Interviewer: What does this starting design look like on its target, a bacterial phospholipase?

The 88-residue minibinder: METYRLEELTPEEKREALREARRNLAGRIPEVPGFEEVPDEILEEAVERARRRFAGLHSAIAYEILRTGQSDLFIEAFARELEAVLRR

The target: MKQFFQKGSKPNQLVVAFHGTGGNEYQLLTTIATLYPEASVLSYLGTEGVGEQRRFFAPLVNGALSRANFDERVTAFLEEVWQPQKLYDEVIFIGYSNGANFILGLLEKNPTIANTVILLHPSNLGYQYVSGEFATKVIVTTGAQDELSIPGQVLSLANQLKKHFPVDFLLVDGGHGLSEEEVTKIKEVL

Computed backbone of the complex, before any changes:
Amino acid sequence: MKQFFQKGSKPNQLVVAFHGTGGNEYQLLTTIATLYPEASVLSYLGTEGVGEQRRFFAPLVNGALSRANFDERVTAFLEEVWQPQKLYDEVIFIGYSNGANFILGLLEKNPTIANTVILLHPSNLGYQYVSGEFATKVIVTTGAQDELSIPGQVLSLANQLKKHFPVDFLLVDGGHGLSEEEVTKIKEVL
Amino acid sequence: METYRLEELTPEEKREALREARRNLAGRIPEVPGFEEVPDEILEEAVERARRRFAGLHSAIAYEILRTGQSDLFIEAFARELEAVLRR
Repeated sequence: MKQFFQKGSKPNQLVVAFHGTGGNEYQLLTTIATLYPEASVLSYLGTEGVGEQRRFFAPLVNGALSRANFDERVTAFLEEVWQPQKLYDEVIFIGYSNGANFILGLLEKNPTIANTVILLHPSNLGYQYVSGEFATKVIVTTGAQDELSIPGQVLSLANQLKKHFPVDFLLVDGGHGLSEEEVTKIKEVL
Repeated sequence: METYRLEELTPEEKREALREARRNLAGRIPEVPGFEEVPDEILEEAVERARRRFAGLHSAIAYEILRTGQSDLFIEAFARELEAVLRR
């Protein structure tokens, strides 16, 4: 999996980024610069599809997750790509849309993979979390008019996550795109 | 871990990125009617001002965002800085 890395001025803080469908390893860098201006950044490029179809796992089929492909991609990332980050005291995962959904698959397998997880406009795809409660802080956002990350379904996801994690659910005015309001609200709960 | 570094763009690479940005952002910068006709020097100044709002975002990344025309907070900041530069 292709990756971009930029060292920050705060060497113990790492932000790990996962782009949305059709994005690239640069898509979240301005959001990260606003939230964590001093962090090191590790950003991945999805290996499924090309161009406008690029993502971290296969497209949904009739609105449903292809669990075999999804689990394969998640396991391959955890076993072959992701290395334990012993050099960092604080690890933040941030994902947008398809990338947020991929992080949710990572949390299914490794609920302590990061200290903080920021899920921008995710979908509720029927995740099954390991038993227990974890200190991993989770922030979930969506837009009130988002037709892909539907607010009621994302609220249900947030409530499911609250059984295992400390969660903040943030609803912003707008659609599927990222906004300054969204970033401002995230700052308030960090 | 070894640091991966982006290379600075050459002047020619910046000009090419801006040429593509004009095509890809056409009609999407309402703050600046006639955005497509703004000289490169003015666009470059607006890029530099906008970069400072994002912890000095690397210039190669800033120009890539403009070149592709992807929706991004940088586009909004760039549009506002460009409007401010043109109003001077």

Designer: All structures and binding effects here are computed, not measured. The binder's N-terminal segment lies against target Phe4 and Phe5. Binder Phe54, Leu57, Asp72 and Phe74 gather around Thr30 on a target helix, while Ile61 and Glu64 meet target Tyr26. Binder Leu73 reaches a second target helix at Glu180.

Interviewer: What happens with Tyr4Ile and Phe74Asn?

Designer: Tyr4, in the binder's first strand, touches target Phe4, and Phe74, in its fourth helix, touches target Thr30. Predicted affinity decreases, and no reliable pose emerges. Losing either aromatic ring could be responsible. The start remains our reference, the best design so far.

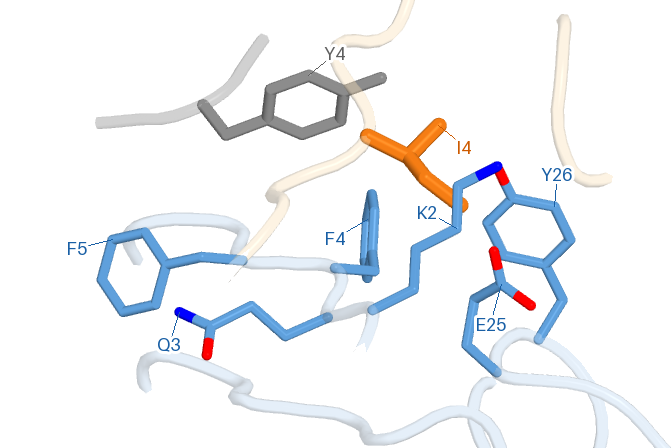
Tyr4Ile is overlaid on the earlier pose, old side chain gray and new orange, with target Lys2 through Phe5, Glu25 and Tyr26 in blue. The close-ups each come from a single predicted structure, whose polar contacts are dashed; the description keeps to bonds found in a majority of the models.

Interviewer: And Thr3Asn with Asp72Tyr?

Designer: Binder Thr3 has no steady partner, while Asp72 hydrogen-bonds to target Thr30. Predicted affinity is essentially unchanged. Asn3 meets target Phe5, and Tyr72 reaches target Tyr96, Gly177 and Leu178, perhaps only offsetting the lost bond. Neither is kept.

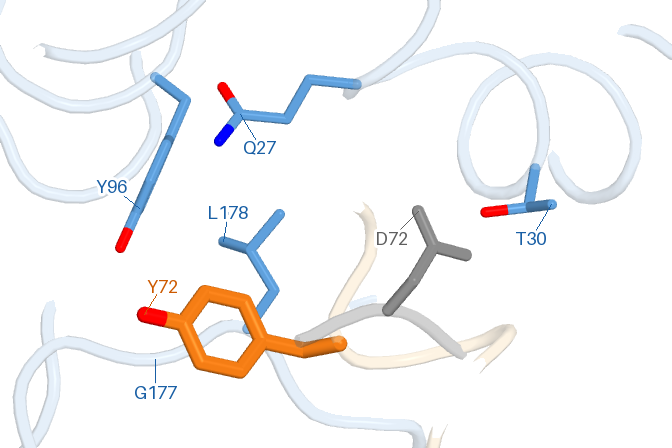
Asp72Tyr is shown with target Gln27, Thr30, Tyr96, Gly177 and Leu178.

Interviewer: What about His58Arg with Phe74Tyr?

Designer: His58, in a binder loop, makes no lasting contact, and Phe74 rests on target Thr30. The pair is predicted to stabilize the complex and becomes the reference. The pose shifts, with Tyr74 still on Thr30. Arg58 touches target Gln6 and hydrogen-bonds to the Lys7 backbone, plausibly thanks to its longer reach.

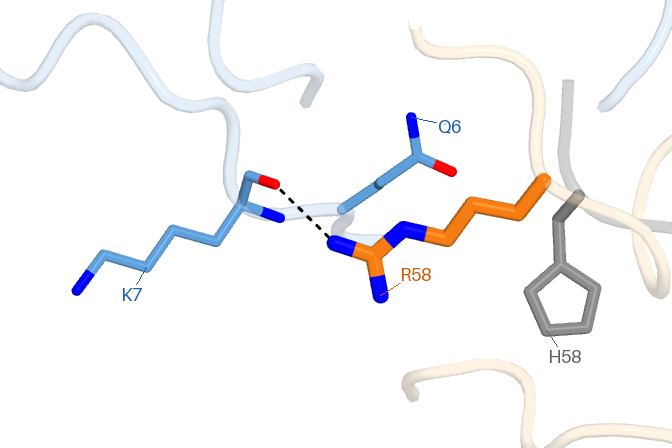
His58Arg is shown with target Gln6 and Lys7.

Interviewer: And Leu57Gln, next door?

Designer: Leu57 now lies against target Leu29. The modelled interaction gets stronger, so the mutation stays. Gln57 hydrogen-bonds to target Thr30, whose hydroxyl probably suits an amide partner. Binder Gly56 also gains a backbone hydrogen bond with target Ala33, and binder Arg53 a salt bridge with target Glu180.

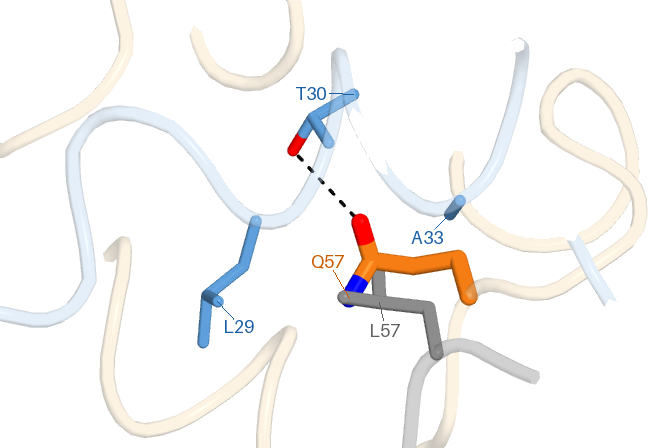
Leu57Gln appears with target Leu29, Thr30 and Ala33.

Interviewer: How does Ile65Phe fare?

Designer: Ile65, in the binder's third helix, only grazes target Tyr26 and Thr30. Predicted affinity decreases sharply, and the binder has no dependable placement. There may be no room for a ring.

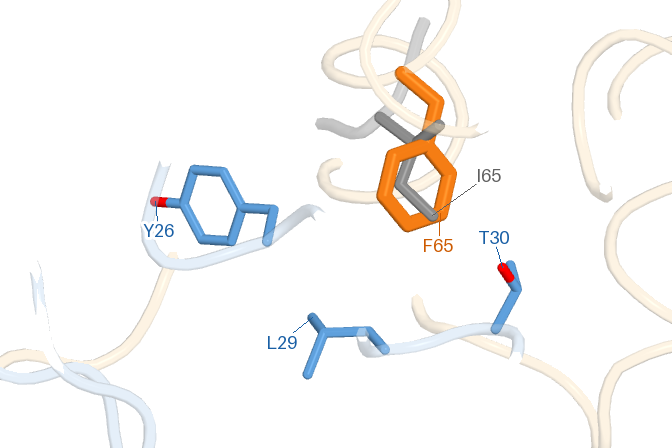
Ile65Phe appears with target Tyr26, Leu29 and Thr30.

Interviewer: What about the reversal, Tyr74Phe?

Designer: Tyr74 sits on target Thr30. Predicted affinity holds about level, and the reference keeps tyrosine. Phenylalanine makes the same contact, though binder Gly56 loses its backbone bond. The hydroxyl seems dispensable, which points to Arg58 for the earlier gain.

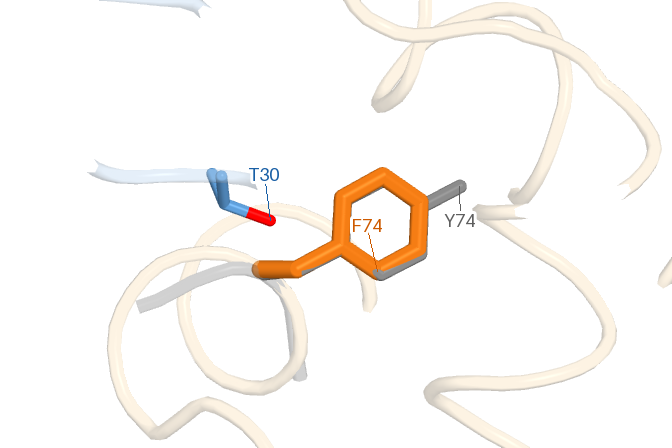
Tyr74Phe is drawn beside target Thr30.

Interviewer: And Gln57Asn?

Designer: Gln57 hydrogen-bonds to target Thr30. Shortening it is expected to reduce affinity greatly. Asn57 keeps that bond, while the binder's Gly56 bond goes. The previous design loses that too without penalty, so the contacts don't explain the drop.

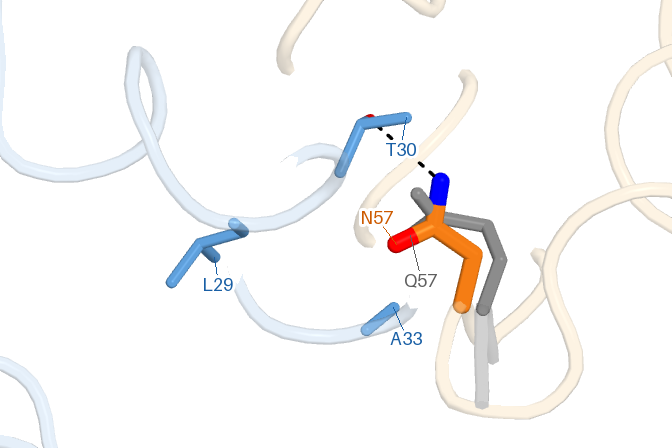
Gln57Asn is drawn with target Leu29, Thr30 and Ala33.

Interviewer: What does Leu73Asp do?

Designer: Leu73, in the fourth helix, nestles against target Thr30, Ser179 and Glu180. The mutation is predicted to destabilize the complex severely. Asp73 merely brushes target Thr30 and Thr31, and binder Gly56 and Gln57 lose their hydrogen bonds. It probably sacrifices nonpolar packing while placing a negative charge near Glu180.

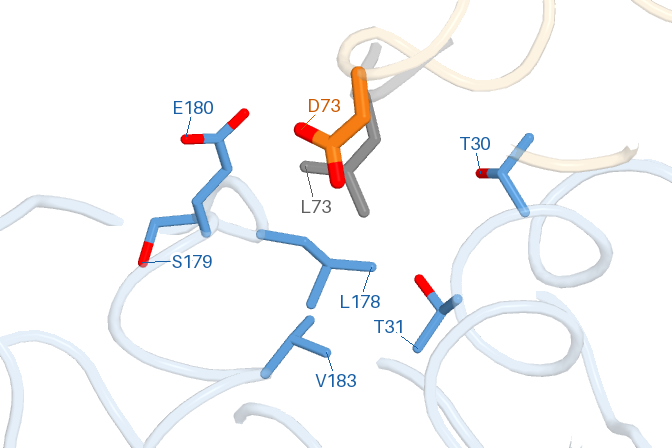
Leu73Asp is shown among target Thr30, Thr31, Leu178, Ser179, Glu180 and Val183.

Interviewer: And Glu64Leu?

Designer: Glu64, in the third helix, leans on target Tyr26. The modelled interaction gets weaker. Leucine keeps the contact, so the cause is unclear, though the site may prefer a polar group.

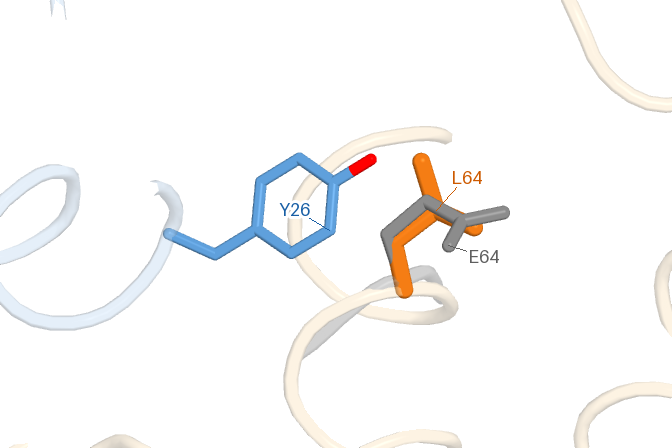
Glu64Leu is shown beside target Tyr26.

Interviewer: What of Glu2Gln with Tyr4Trp?

Designer: Binder Glu2 pairs backbones with target Gln3. In this reference, Tyr4 pairs with target Gln3 and Phe5, lies along that strand, and hydrogen-bonds to target Glu25 and Tyr26. Predicted affinity decreases steeply. Gln2 keeps its pairing, but Trp4 retains only contact with target Phe4. Tryptophan's bulk is the likelier cause, though it isn't isolated.

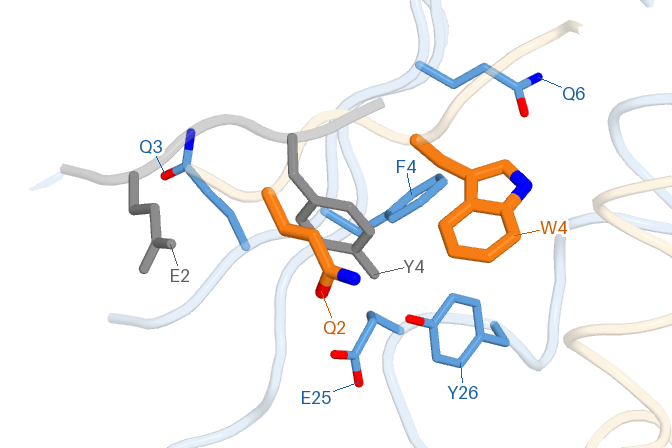
Tyr4Trp and Glu2Gln appear with target Gln3, Phe4, Gln6, Glu25 and Tyr26, the old binder overlaid on the new pose.

Interviewer: And Arg58Tyr with Thr68Met?

Designer: Arg58 engages target Gln6 and Lys7. Thr68, in the third helix, hydrogen-bonds to target Asn24 and touches Tyr26. The modelled interaction gets much weaker, with no trustworthy pose. Losing either polar contact might account for it.

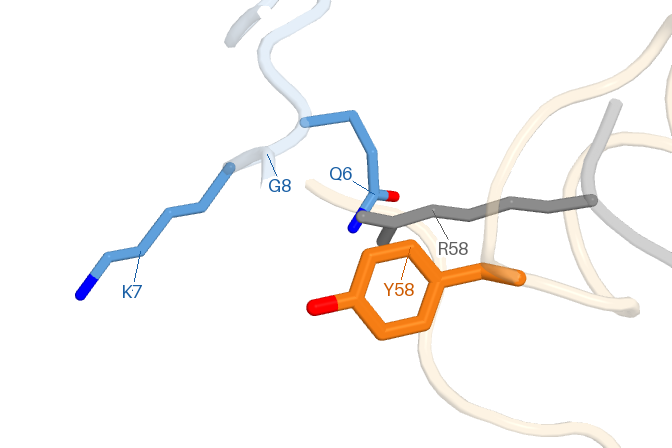
Arg58Tyr appears with target Gln6, Lys7 and Gly8.

Interviewer: How about Gln57Trp with Glu64Ile?

Designer: Gln57 bonds to target Thr30, and Glu64 touches target Tyr26. This design is expected to reduce affinity greatly. Trp57 spreads over target Leu29, Thr30 and Ala33, and Ile64 stays on Tyr26. But the Thr30 bond disappears, along with the binder's Gly56 bond and Arg53 salt bridge. Added nonpolar contact apparently cannot compensate.

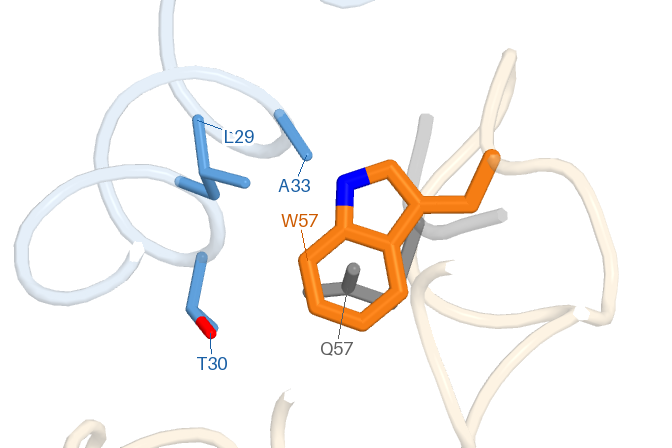
Gln57Trp is drawn with target Leu29, Thr30 and Ala33.

Interviewer: And Phe54His?

Designer: Phe54, in a binder loop, covers target Thr30. The mutation is predicted to destabilize the complex. His54 still touches Thr30, while the binder's Gly56 bond is lost. A smaller, more polar ring may fit less snugly.

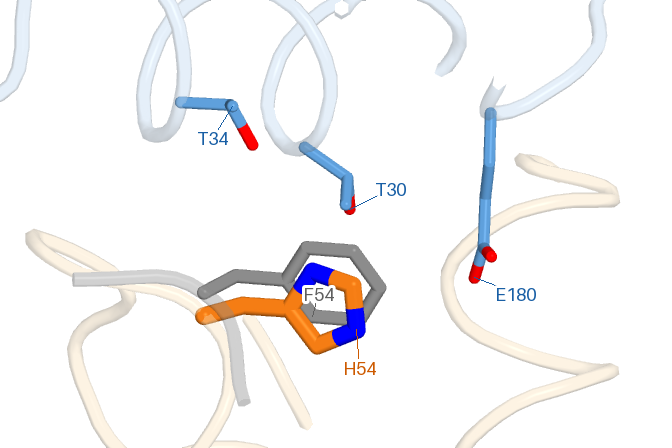
Phe54His is drawn with target Thr30, Thr34 and Glu180.

Interviewer: What happens with Thr68Leu and Tyr74Gln?

Designer: Thr68 contacts target Asn24 and Tyr26, and Tyr74 contacts target Thr30. Predicted affinity decreases sharply, leaving the pose uncertain. Both designs lacking a ring at 74 fare poorly, as do both lacking Thr68, but each carries a second mutation.

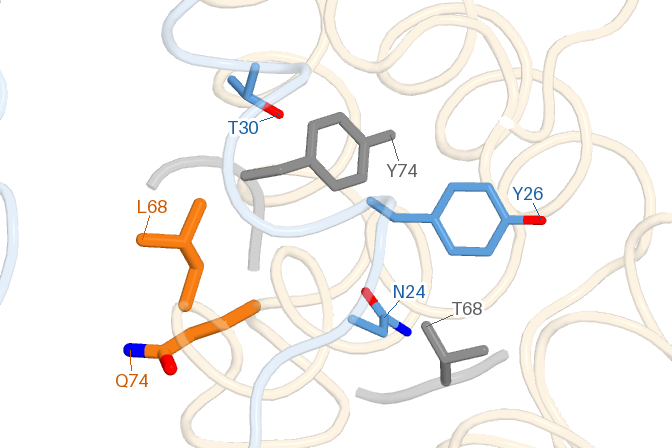
Thr68Leu and Tyr74Gln are overlaid on the earlier pose with target Asn24, Tyr26 and Thr30.

Interviewer: And Arg5Asp with Ile61Val?

Designer: Arg5, just past the binder's strand, touches target Phe5, and Ile61 touches target Phe4 and Leu29. The pair is expected to enhance affinity and joins the reference. Asp5 stays on Phe5, Val61 keeps only Leu29, and binder Thr68 leaves target Tyr26. These contacts don't explain the gain, and neither mutation can be credited alone.

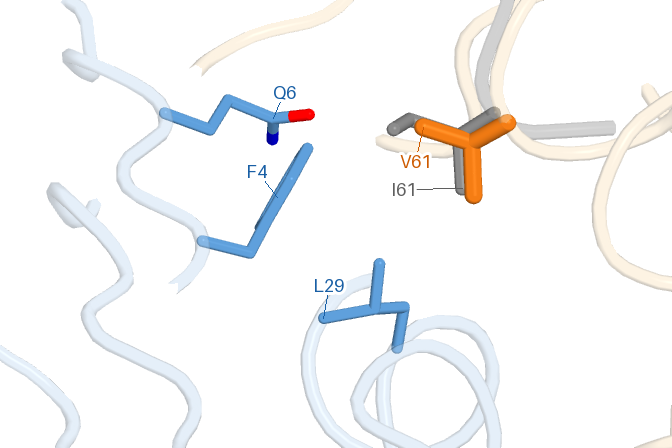
Ile61Val is shown with target Phe4, Gln6 and Leu29.

Interviewer: What does Glu64Arg do?

Designer: Glu64 still rests on target Tyr26. The modelled interaction gets far weaker. Arg64 keeps that contact, but binder Tyr4 loses target Lys2, Asp5 loses target Phe5, and Arg58 moves its hydrogen bond from target Gln6 to Lys7. A long, positive side chain may disturb the surrounding fit.

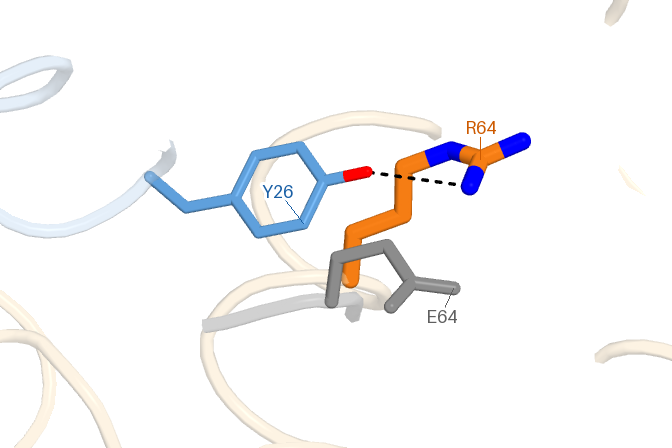
Glu64Arg appears beside target Tyr26.

Interviewer: And Glu64Gln?

Designer: Starting from the same Tyr26 contact, predicted affinity increases, making this the reference. Gln64 stays on the ring, while binder Leu6 leaves it. Given leucine, isoleucine and arginine, the likely preference is for glutamate's size and polarity without its charge.

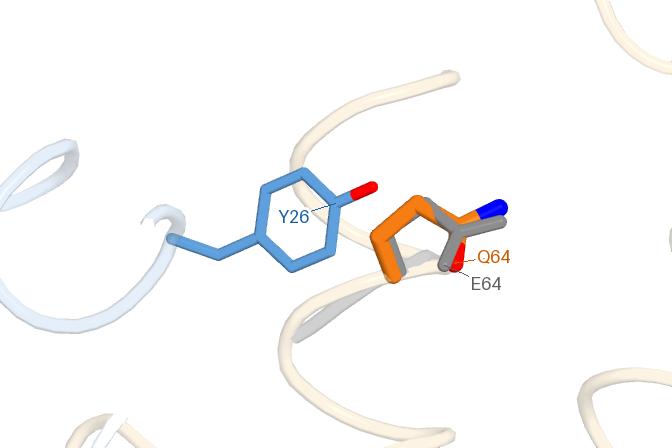
Glu64Gln is drawn beside target Tyr26.

Interviewer: How about Arg53Glu?

Designer: Arg53, in the binder's second helix, forms the salt bridge with target Glu180. Predicted affinity hardly moves, so arginine stays. Glu53 puts like charges close together, and binder Tyr4 gains contact with target Tyr26. The bridge probably contributes little.

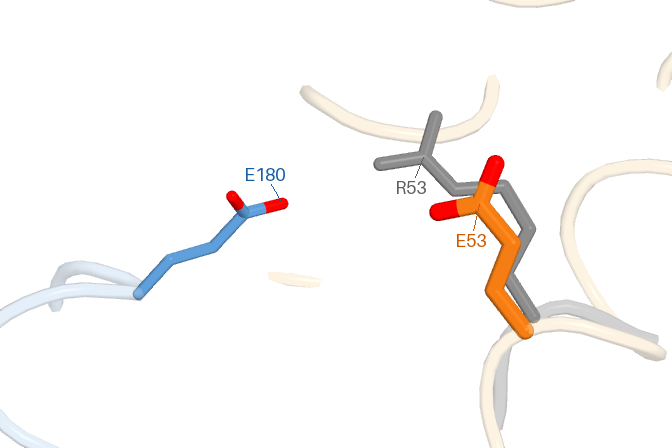
Arg53Glu is shown beside target Glu180.

Interviewer: Which design comes out best?

Designer: The one carrying Arg5Asp, Leu57Gln, His58Arg, Ile61Val, Glu64Gln and Phe74Tyr. Its predicted affinity is far above the start's, and its interface is modelled with confidence.

Its sequence: METYDLEELTPEEKREALREARRNLAGRIPEVPGFEEVPDEILEEAVERARRRFAGQRSAVAYQILRTGQSDLYIEAFARELEAVLRR

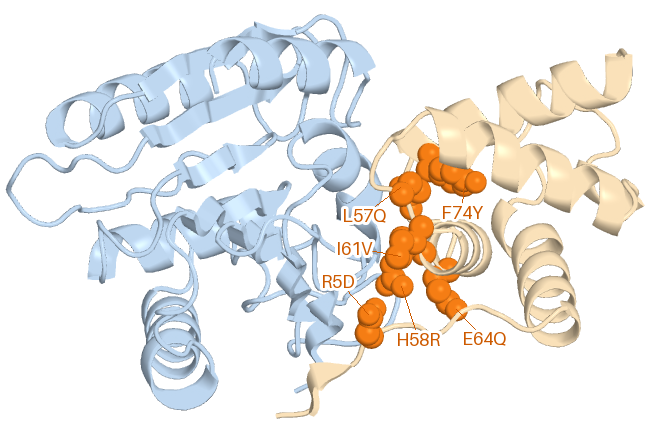
The final complex shows the target in pale blue and the binder in pale orange, with mutated side chains as orange spheres.

Interviewer: So what does this target want from a binder?

Designer: The predictions favor a binder strand paired with target Gln3 and Phe5, with tyrosine at binder position 4 reaching target Glu25 and Tyr26. Around target Thr30, they favor glutamine at 57 for hydrogen bonding, alongside phenylalanine at 54, leucine at 73 and probably either phenylalanine or tyrosine at 74. Neutral, polar glutamine at 64 suits target Tyr26. Arginine at 58 and threonine at 68 appear useful against target Gln6 and Asn24, though that evidence comes from paired mutations.

They disfavor a ring at 65, aspartate at 73, leucine or arginine at 64, and shortening the amide at 57. Extra contacts or a salt bridge alone are no guarantee of higher predicted affinity.